Researcher: An arginine on one of the target's helices lies against two phenylalanines and a leucine of my 74-residue minibinder. The target is a Chloroflexota nucleotidyl transferase of the AbiEii/AbiGii toxin family.

Target: MNRQRYRDFARSVIETLESLGFVYFIGGSFASMYYGEMRTTQDIDIAVVLPLEEANRFVQAFQAQGYYADLEAVVDALVYRQPFNIIDVESGFKADIFLVDPDEPTELERSAMARRRREMYDPDTGAATYLYAPEDVIIYKLKYYLSGRIDKHLRDIAAMLTVQGDDLDSEYIEQWAARIGATDLWHALVGEYHRRIRAQATPE

Starting binder: MNSGETPLERAKRKFRELADDFDKNMDKTVELAFAFLEAESEEEFKAAIAEVFDEDDDEVIFYLYELFYYYFTN

Folding the sequences together gives this model.
Amino acid sequence: MNRQRYRDFARSVIETLESLGFVYFIGGSFASMYYGEMRTTQDIDIAVVLPLEEANRFVQAFQAQGYYADLEAVVDALVYRQPFNIIDVESGFKADIFLVDPDEPTELERSAMARRRREMYDPDTGAATYLYAPEDVIIYKLKYYLSGRIDKHLRDIAAMLTVQGDDLDSEYIEQWAARIGATDLWHALVGEYHRRIRAQATPE
Amino acid sequence: MNSGETPLERAKRKFRELADDFDKNMDKTVELAFAFLEAESEEEFKAAIAEVFDEDDDEVIFYLYELFYYYFTN
Repeated sequence: MNRQRYRDFARSVIETLESLGFVYFIGGSFASMYYGEMRTTQDIDIAVVLPLEEANRFVQAFQAQGYYADLEAVVDALVYRQPFNIIDVESGFKADIFLVDPDEPTELERSAMARRRREMYDPDTGAATYLYAPEDVIIYKLKYYLSGRIDKHLRDIAAMLTVQGDDLDSEYIEQWAARIGATDLWHALVGEYHRRIRAQATPE
Repeated sequence: MNSGETPLERAKRKFRELADDFDKNMDKTVELAFAFLEAESEEEFKAAIAEVFDEDDDEVIFYLYELFYYYFTN
């Protein structure tokens, strides 16, 4: 089982980001597993504010950890506003870096950045990181699912609903679901969640 | 009856039909996502698949299980 190898990779990436001092917050599978149910994954999705003048320092920090990191890819990502990868070639694990433009963030990016949470992701060591809030993880996964096919995003949202339950700010998710065209999908998810909760509470 | 269709071909067709009309099949797809999370065994999830697809051929159900397992875990 590669769960410890993934944890070691994630910790190394997080510690590197902490040492660099960039504004960041982790989403995707890492965050959905923290707020939901554990599953196998090979990546960690990270939003980072990265000024052009810091690109070389960023790359060198990850190269010093033995990771594949390419300065040209990072500069291209800054210029063309596209994601880039940091890769542990031994394990095949990768960090997908998504840039947030500090001068022109989207409204969703601005909201997610303001709502980021400091969470203890490793209770054994007390290590903490910045995550998207659980509502924002759900909103981004709804966006991805609408653009694609049956995949892990739907399972991840279902898991987060099951684990977080009524602690989610459902009005916030409802408003963003409407803006991204996901109202029917969100209502289907919430409806099925409540159906299953009622069935568990009153077994026949 | 589709007498020339293998069980694998039938499973792929049924999976694709569910996926291609997302709006029509939203409730079924959501039901399967929750069933996948709650299943305590392969047999429990296969039972959910059999019900959603109204399918009684065990070989077709096995291939649908493998498709959903792949897509829900990757």

Modeller: All the structures and binding outcomes here are computed, not measured. Each mutant carries swaps in the parent sequence, the best binder so far, and is compared with it.

Researcher: Take alanine 19 to asparagine, phenylalanine 34 to tryptophan, alanine 35 to isoleucine and phenylalanine 68 to leucine. Binder Ala19 and Phe68 touch target Ile150, Phe34 nestles among target Ala158, Leu189 and Tyr193, and Ala35 grazes target Arg196. Summarise the consequence.

Modeller: Reduced predicted binding. The tryptophan hydrogen-bonds to target Thr162, but lost packing around target Ile150 may outweigh that.

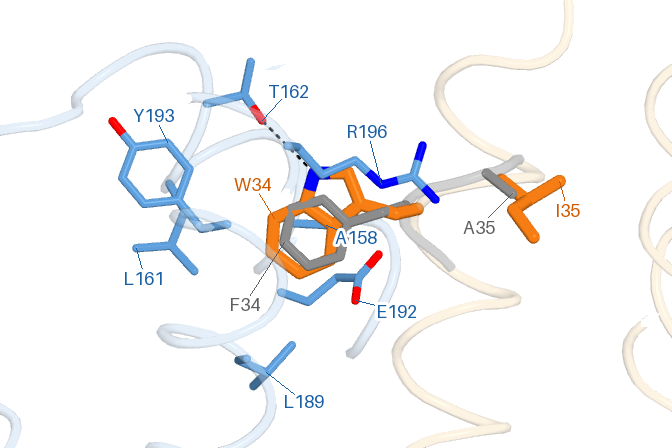
Phenylalanine 34 to tryptophan and alanine 35 to isoleucine near target Thr162 and Arg196, with old side chains gray, new orange and target residues blue. The close-ups each come from a single predicted structure, whose polar contacts are dashed; the text follows the consensus of the predictions, so the two can differ.

Researcher: My colleague asks about phenylalanine 34 to isoleucine, phenylalanine 36 to aspartate and phenylalanine 72 to glutamine. The latter two rings touch target Arg155. Is binding poorer?

Modeller: Yes, predicted binding is far weaker, with no reliable placement. Removing three aromatic rings probably strips away too much packing.

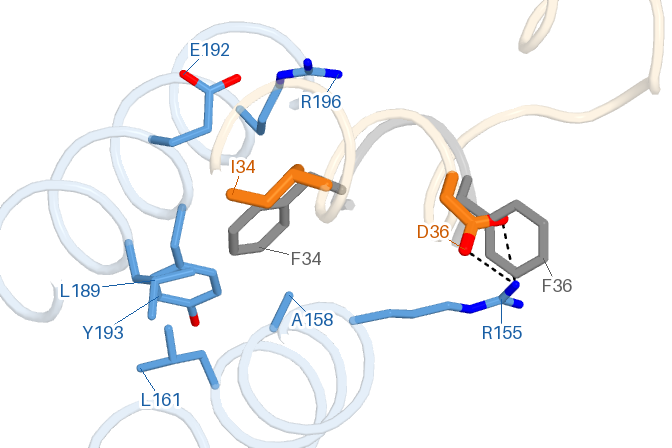
Phenylalanine 34 to isoleucine and phenylalanine 36 to aspartate near target Arg155 and Leu189.

Researcher: How do alanine 33 to arginine, leucine 37 to valine and phenylalanine 72 to methionine change affinity? The alanine touches target Leu154, the others target Arg155.

Modeller: They are predicted to lower it greatly. The new arginine meets target Arg155, perhaps unfavorably, while the methionine keeps only a backbone hydrogen bond there.

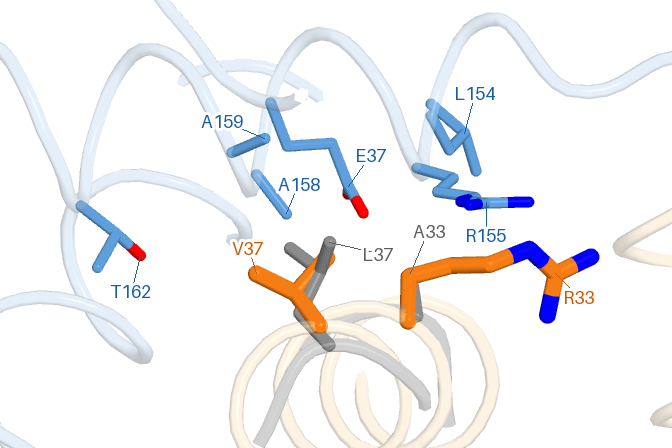
Leucine 37 to valine and alanine 33 to arginine near target Leu154 and Arg155.

Researcher: Summarise phenylalanine 34 to methionine, glutamate 38 to lysine and phenylalanine 72 to arginine. The glutamate forms a salt bridge with target Arg196.

Modeller: Greatly reduced predicted binding, without a dependable pose. Positive charges plausibly suit this arginine-bearing surface poorly.

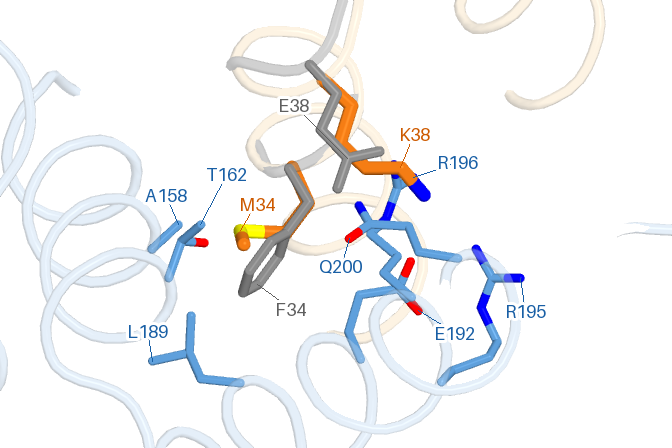
Phenylalanine 34 to methionine and glutamate 38 to lysine, overlaid on the parent's pose near target Arg196.

Researcher: Consider valine 30 to threonine, phenylalanine 36 to lysine, leucine 37 to methionine and phenylalanine 72 to threonine. The valine touches target Ala188, Leu189 and Glu192. Is my colleague right to expect weaker binding?

Modeller: Yes, far weaker in the predictions. The lysine may repel nearby target Arg155, which also loses contact with binder position 72.

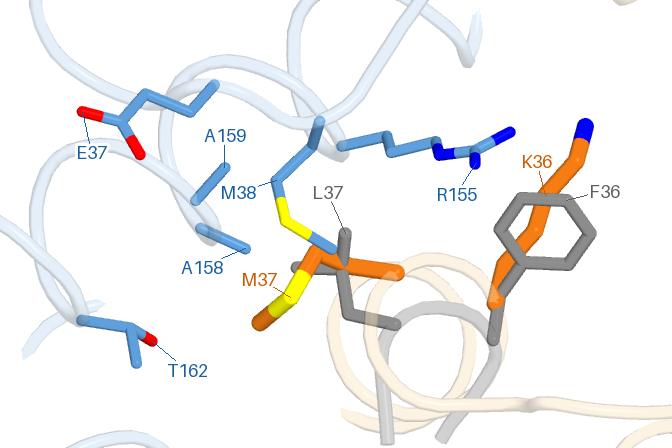
Leucine 37 to methionine and phenylalanine 36 to lysine near target Arg155 and Thr162.

Researcher: How do valine 30 to threonine, glutamate 31 to leucine and leucine 37 to phenylalanine affect affinity? The originals contact target Glu192, Arg196 and Arg155, respectively.

Modeller: Modelled affinity falls. Those contacts disappear, and the new ring lies toward target Glu37 and Thr162, perhaps too bulky for the leucine's place.

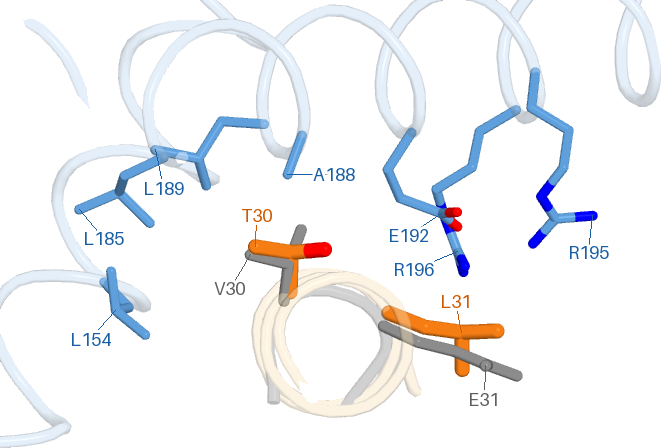
Valine 30 to threonine and glutamate 31 to leucine near target Leu189 and Glu192.

Researcher: Summarise methionine 26 to isoleucine, threonine 29 to leucine, glutamate 31 to glutamine and leucine 37 to valine, all on helix 2. The methionine touches target Leu185, the threonine target Ile150 and Leu154.

Modeller: Enhanced predicted binding, making this the parent sequence. The isoleucine and valine preserve their predecessors' contacts, and the glutamine rests against target Glu192. Removing a negative charge there may help, though no swap is isolated.

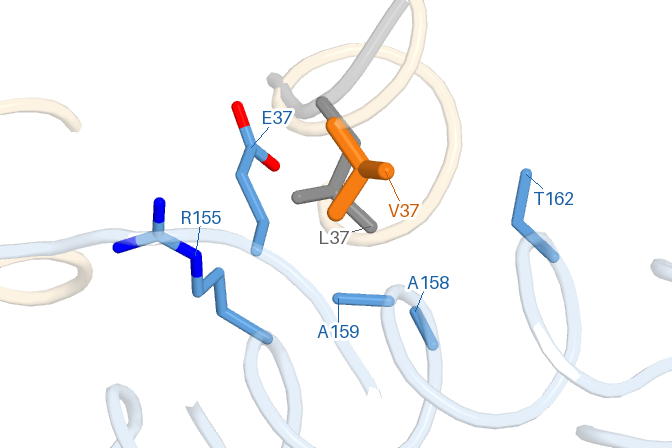
Leucine 37 to valine near target Arg155, Ala158 and Ala159.

Researcher: Take phenylalanine 36 to aspartate, glutamate 38 to lysine, phenylalanine 72 to methionine and asparagine 74 to serine. The asparagine grazes target Lys152. Does binding suffer, as my colleague suspects?

Modeller: Yes, computed binding weakens. The aspartate pairs with target Arg155, but losing the ring there and the salt bridge to target Arg196 probably costs more.

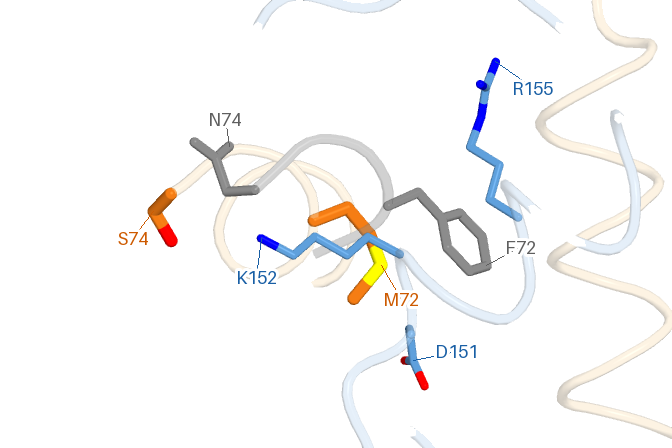
Phenylalanine 72 to methionine and asparagine 74 to serine near target Lys152 and Arg155.

Researcher: What do phenylalanine 15 to methionine, glutamate 38 to arginine and phenylalanine 72 to methionine do to affinity? Binder Phe15 only brushes target Asp151.

Modeller: They are expected to lower it sharply. The arginine lies against target Thr162, and again the missing salt bridge and ring are likely causes.

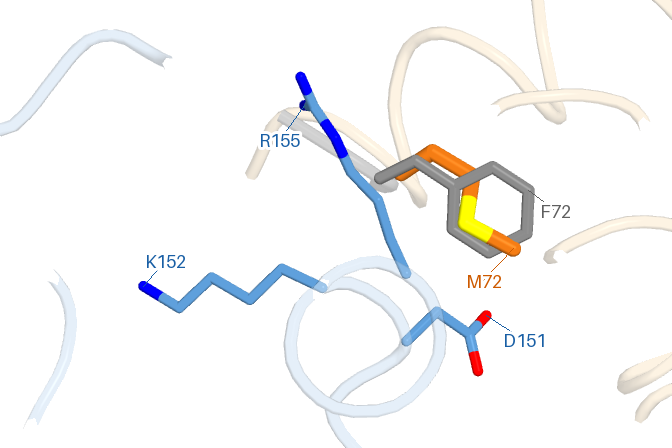
Phenylalanine 72 to methionine near target Asp151 and Arg155.

Researcher: Summarise aspartate 27 to serine, alanine 33 to proline and valine 37 to glutamate. The aspartate skims target Ala188, and the valine sits against target Arg155, Ala158 and Ala159.

Modeller: Reduced modelled binding. The new glutamate approaches the target's like-charged Glu37, and proline may strain helix 2.

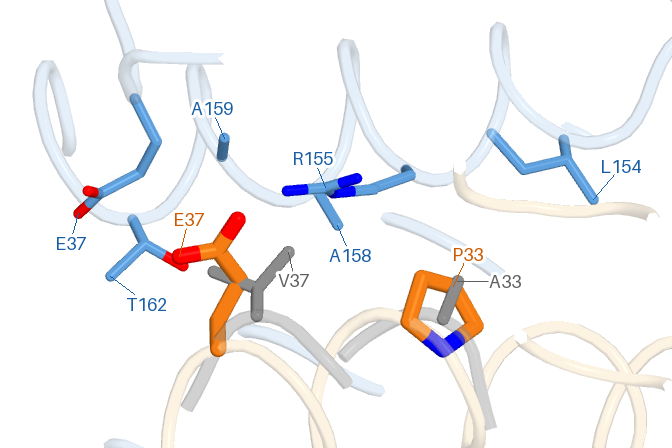
Valine 37 to glutamate and alanine 33 to proline near target Glu37 and Leu154.

Researcher: Consider methionine 1 to serine, phenylalanine 15 to histidine and tyrosine 63 to glycine. Only the phenylalanine reaches the target, at Asp151. Is my colleague right to expect poorer binding?

Modeller: No, predicted binding is stronger, and this becomes the parent sequence. The histidine still just brushes target Asp151 and the others make no lasting contact, so contacts don't explain the gain.

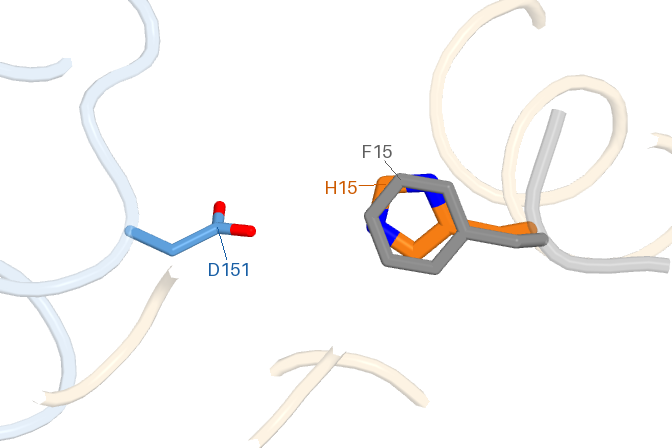
Phenylalanine 15 to histidine near target Asp151.

Researcher: How do glutamine 31 to phenylalanine, alanine 33 to methionine and valine 37 to glutamate change affinity? The originals touch target Glu192, Leu154 and Ala158, respectively.

Modeller: Predicted affinity drops steeply. The glutamate forms a salt bridge with target Arg155 but again nears target Glu37. Repulsion and lost nonpolar packing may dominate.

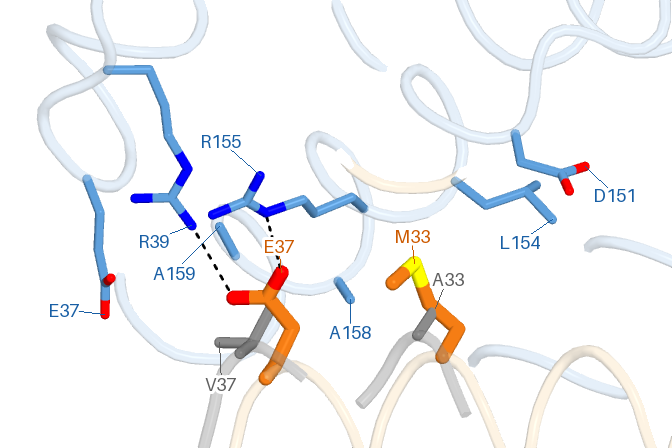
Valine 37 to glutamate and alanine 33 to methionine near target Glu37 and Arg155.

Researcher: Summarise phenylalanine 22 to leucine, tyrosine 71 to asparagine and threonine 73 to asparagine. The phenylalanine touches target Tyr145, Arg149 and Leu185, the tyrosine contacts target Asp151 and Lys152, and the threonine grazes target Arg155.

Modeller: Enhanced computed binding, so these swaps join the parent sequence. The leucine gives up target Leu185, binder Asn71 preserves the tyrosine's contacts, and binder Asn73 hydrogen-bonds to target Arg155. That bond may contribute, but the swaps come together.

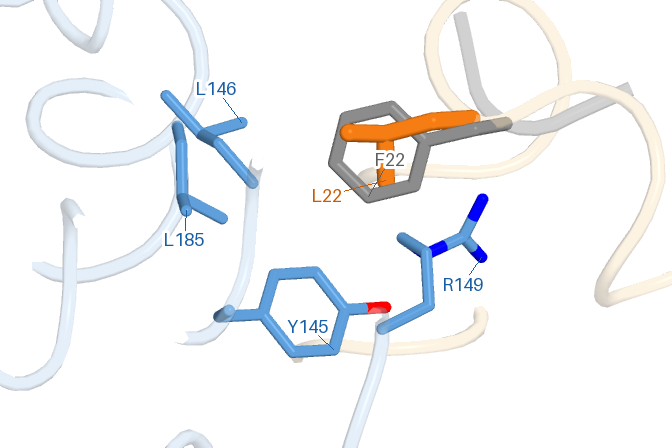
Phenylalanine 22 to leucine near target Tyr145 and Arg149.

Researcher: Take phenylalanine 34 to leucine, glutamate 38 to arginine and phenylalanine 72 to methionine. The first two originals contact target Arg196, the third target Arg155. Is binding weaker, as my colleague thinks?

Modeller: Yes, far weaker in the model. The binder shifts, its leucine touching only target Ala188 and its arginine pairing with target Glu192. The original residues probably anchor the pose.

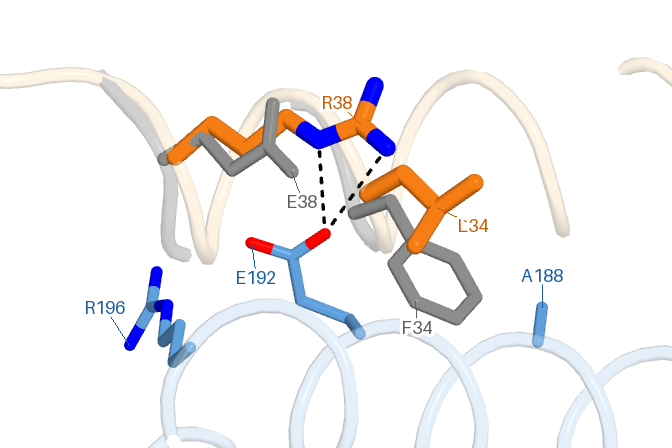
Phenylalanine 34 to leucine and glutamate 38 to arginine near target Ala188 and Glu192, with the parent overlaid on the new pose.

Researcher: How do asparagine 71 to tyrosine, phenylalanine 72 to lysine and asparagine 73 to threonine affect affinity? This stretch of helix 4 contacts target Asp151, Lys152 and Arg155.

Modeller: They are predicted to lower it. Binder positions 72 and 73 disengage, perhaps because lysine is unwelcome beside target Arg155.

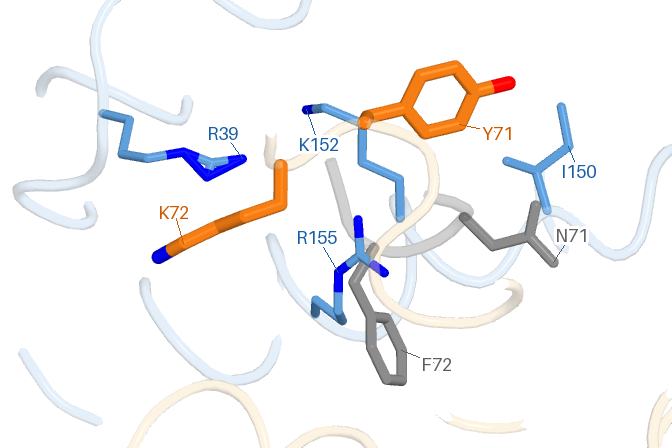
Asparagine 71 to tyrosine and phenylalanine 72 to lysine near target Lys152 and Arg155, with the parent overlaid on the new pose.

Researcher: Summarise leucine 22 to glutamate, valine 30 to arginine, phenylalanine 36 to tyrosine and glutamate 38 to alanine. The originals touch target Tyr145, Leu189, Arg155 and Arg196, respectively.

Modeller: Greatly reduced predicted binding. The binder relocates, its arginine pairing with target Glu72 and Asp76. Charges on its nonpolar face probably spoil the original fit.

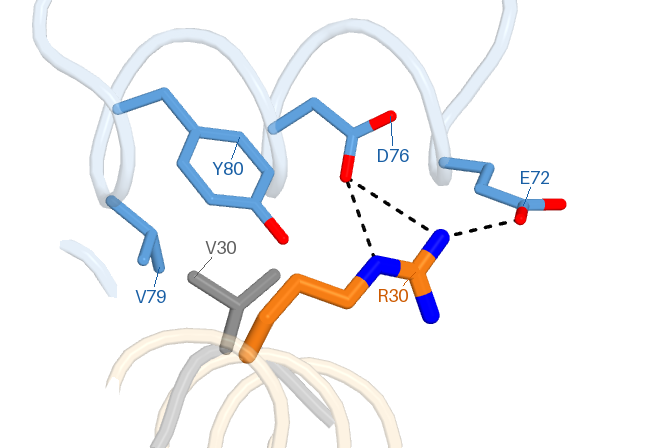
Valine 30 to arginine near target Glu72 and Asp76, with the parent overlaid on the new pose.

Researcher: Consider arginine 10 to lysine, alanine 19 to asparagine, glutamate 59 to aspartate and phenylalanine 72 to tyrosine. Only the alanine and phenylalanine engage the target, with backbone hydrogen bonds to its Arg149 and Arg155. My colleague expects weaker binding. Do you?

Modeller: No, predicted binding is comparable, and the parent sequence stays. Both bonds persist and tyrosine packs like phenylalanine, suggesting that the ring is what matters.

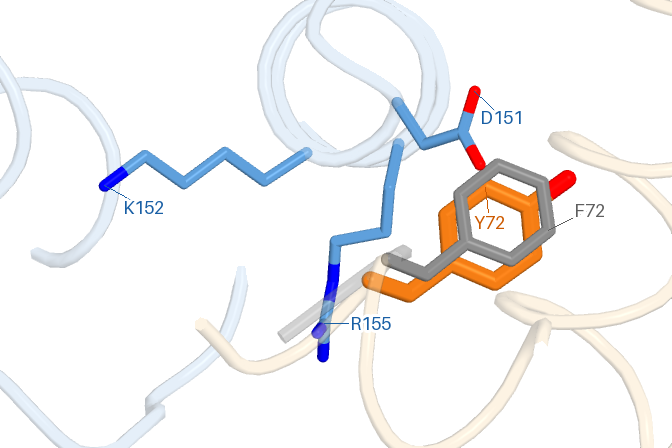
Phenylalanine 72 to tyrosine near target Asp151 and Arg155.

Researcher: How do alanine 33 to leucine, phenylalanine 34 to tyrosine and phenylalanine 36 to isoleucine change affinity? The originals touch target Leu154, Leu161 and Arg155, respectively.

Modeller: Computed affinity falls. The tyrosine hydrogen-bonds to target Leu189's backbone but loses target Leu161. The leucine may crowd target Arg155, which loses its hydrogen bond with binder Phe72.

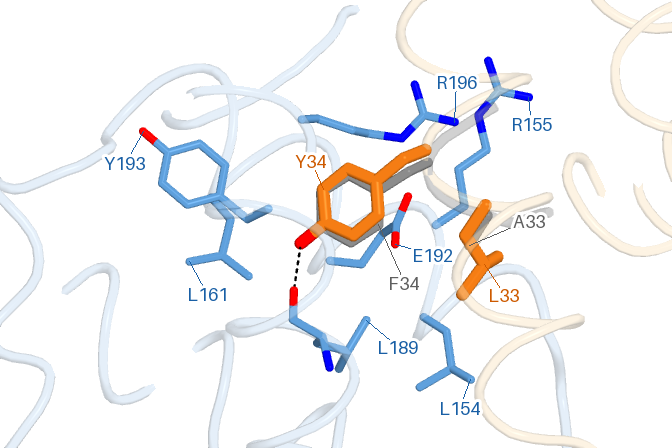
Phenylalanine 34 to tyrosine and alanine 33 to leucine near target Arg155 and Leu189.

Researcher: Which design is best overall?

Modeller: The parent sequence carrying Ser1, His15, Leu22, Ile26, Leu29, Gln31, Val37, Gly63, Asn71 and Asn73. It is predicted to bind far better than the start, with a confidently modelled interface.

Final binder: SNSGETPLERAKRKHRELADDLDKNIDKLVQLAFAFVEAESEEEFKAAIAEVFDEDDDEVIFGLYELFYYNFNN

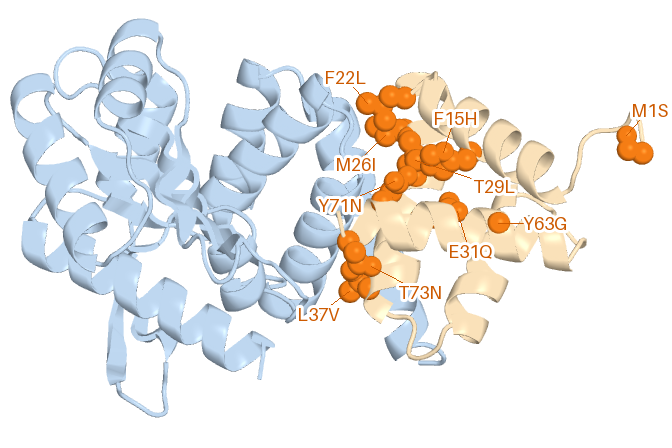
The final complex, with the target pale blue, the binder pale orange and changed side chains as orange spheres.

Researcher: What does this target want from a binder?

Modeller: The predictions favor a nonpolar face on helix 2: Phe34 among target Ala158, Leu161, Leu189 and Tyr193, aliphatic residues at 26, 30 and 37, and a small alanine at 33. They favor binder Glu38 paired with target Arg196, and aromatic rings at 36 and 72 against target Arg155, with a hydrogen-bonding asparagine at 73.

Since the swaps come in groups, these preferences are inferences. The predictions disfavor replacing binder Phe34, positive charges at 30, 33, 36, 38 or 72, and glutamate at 22 or 37.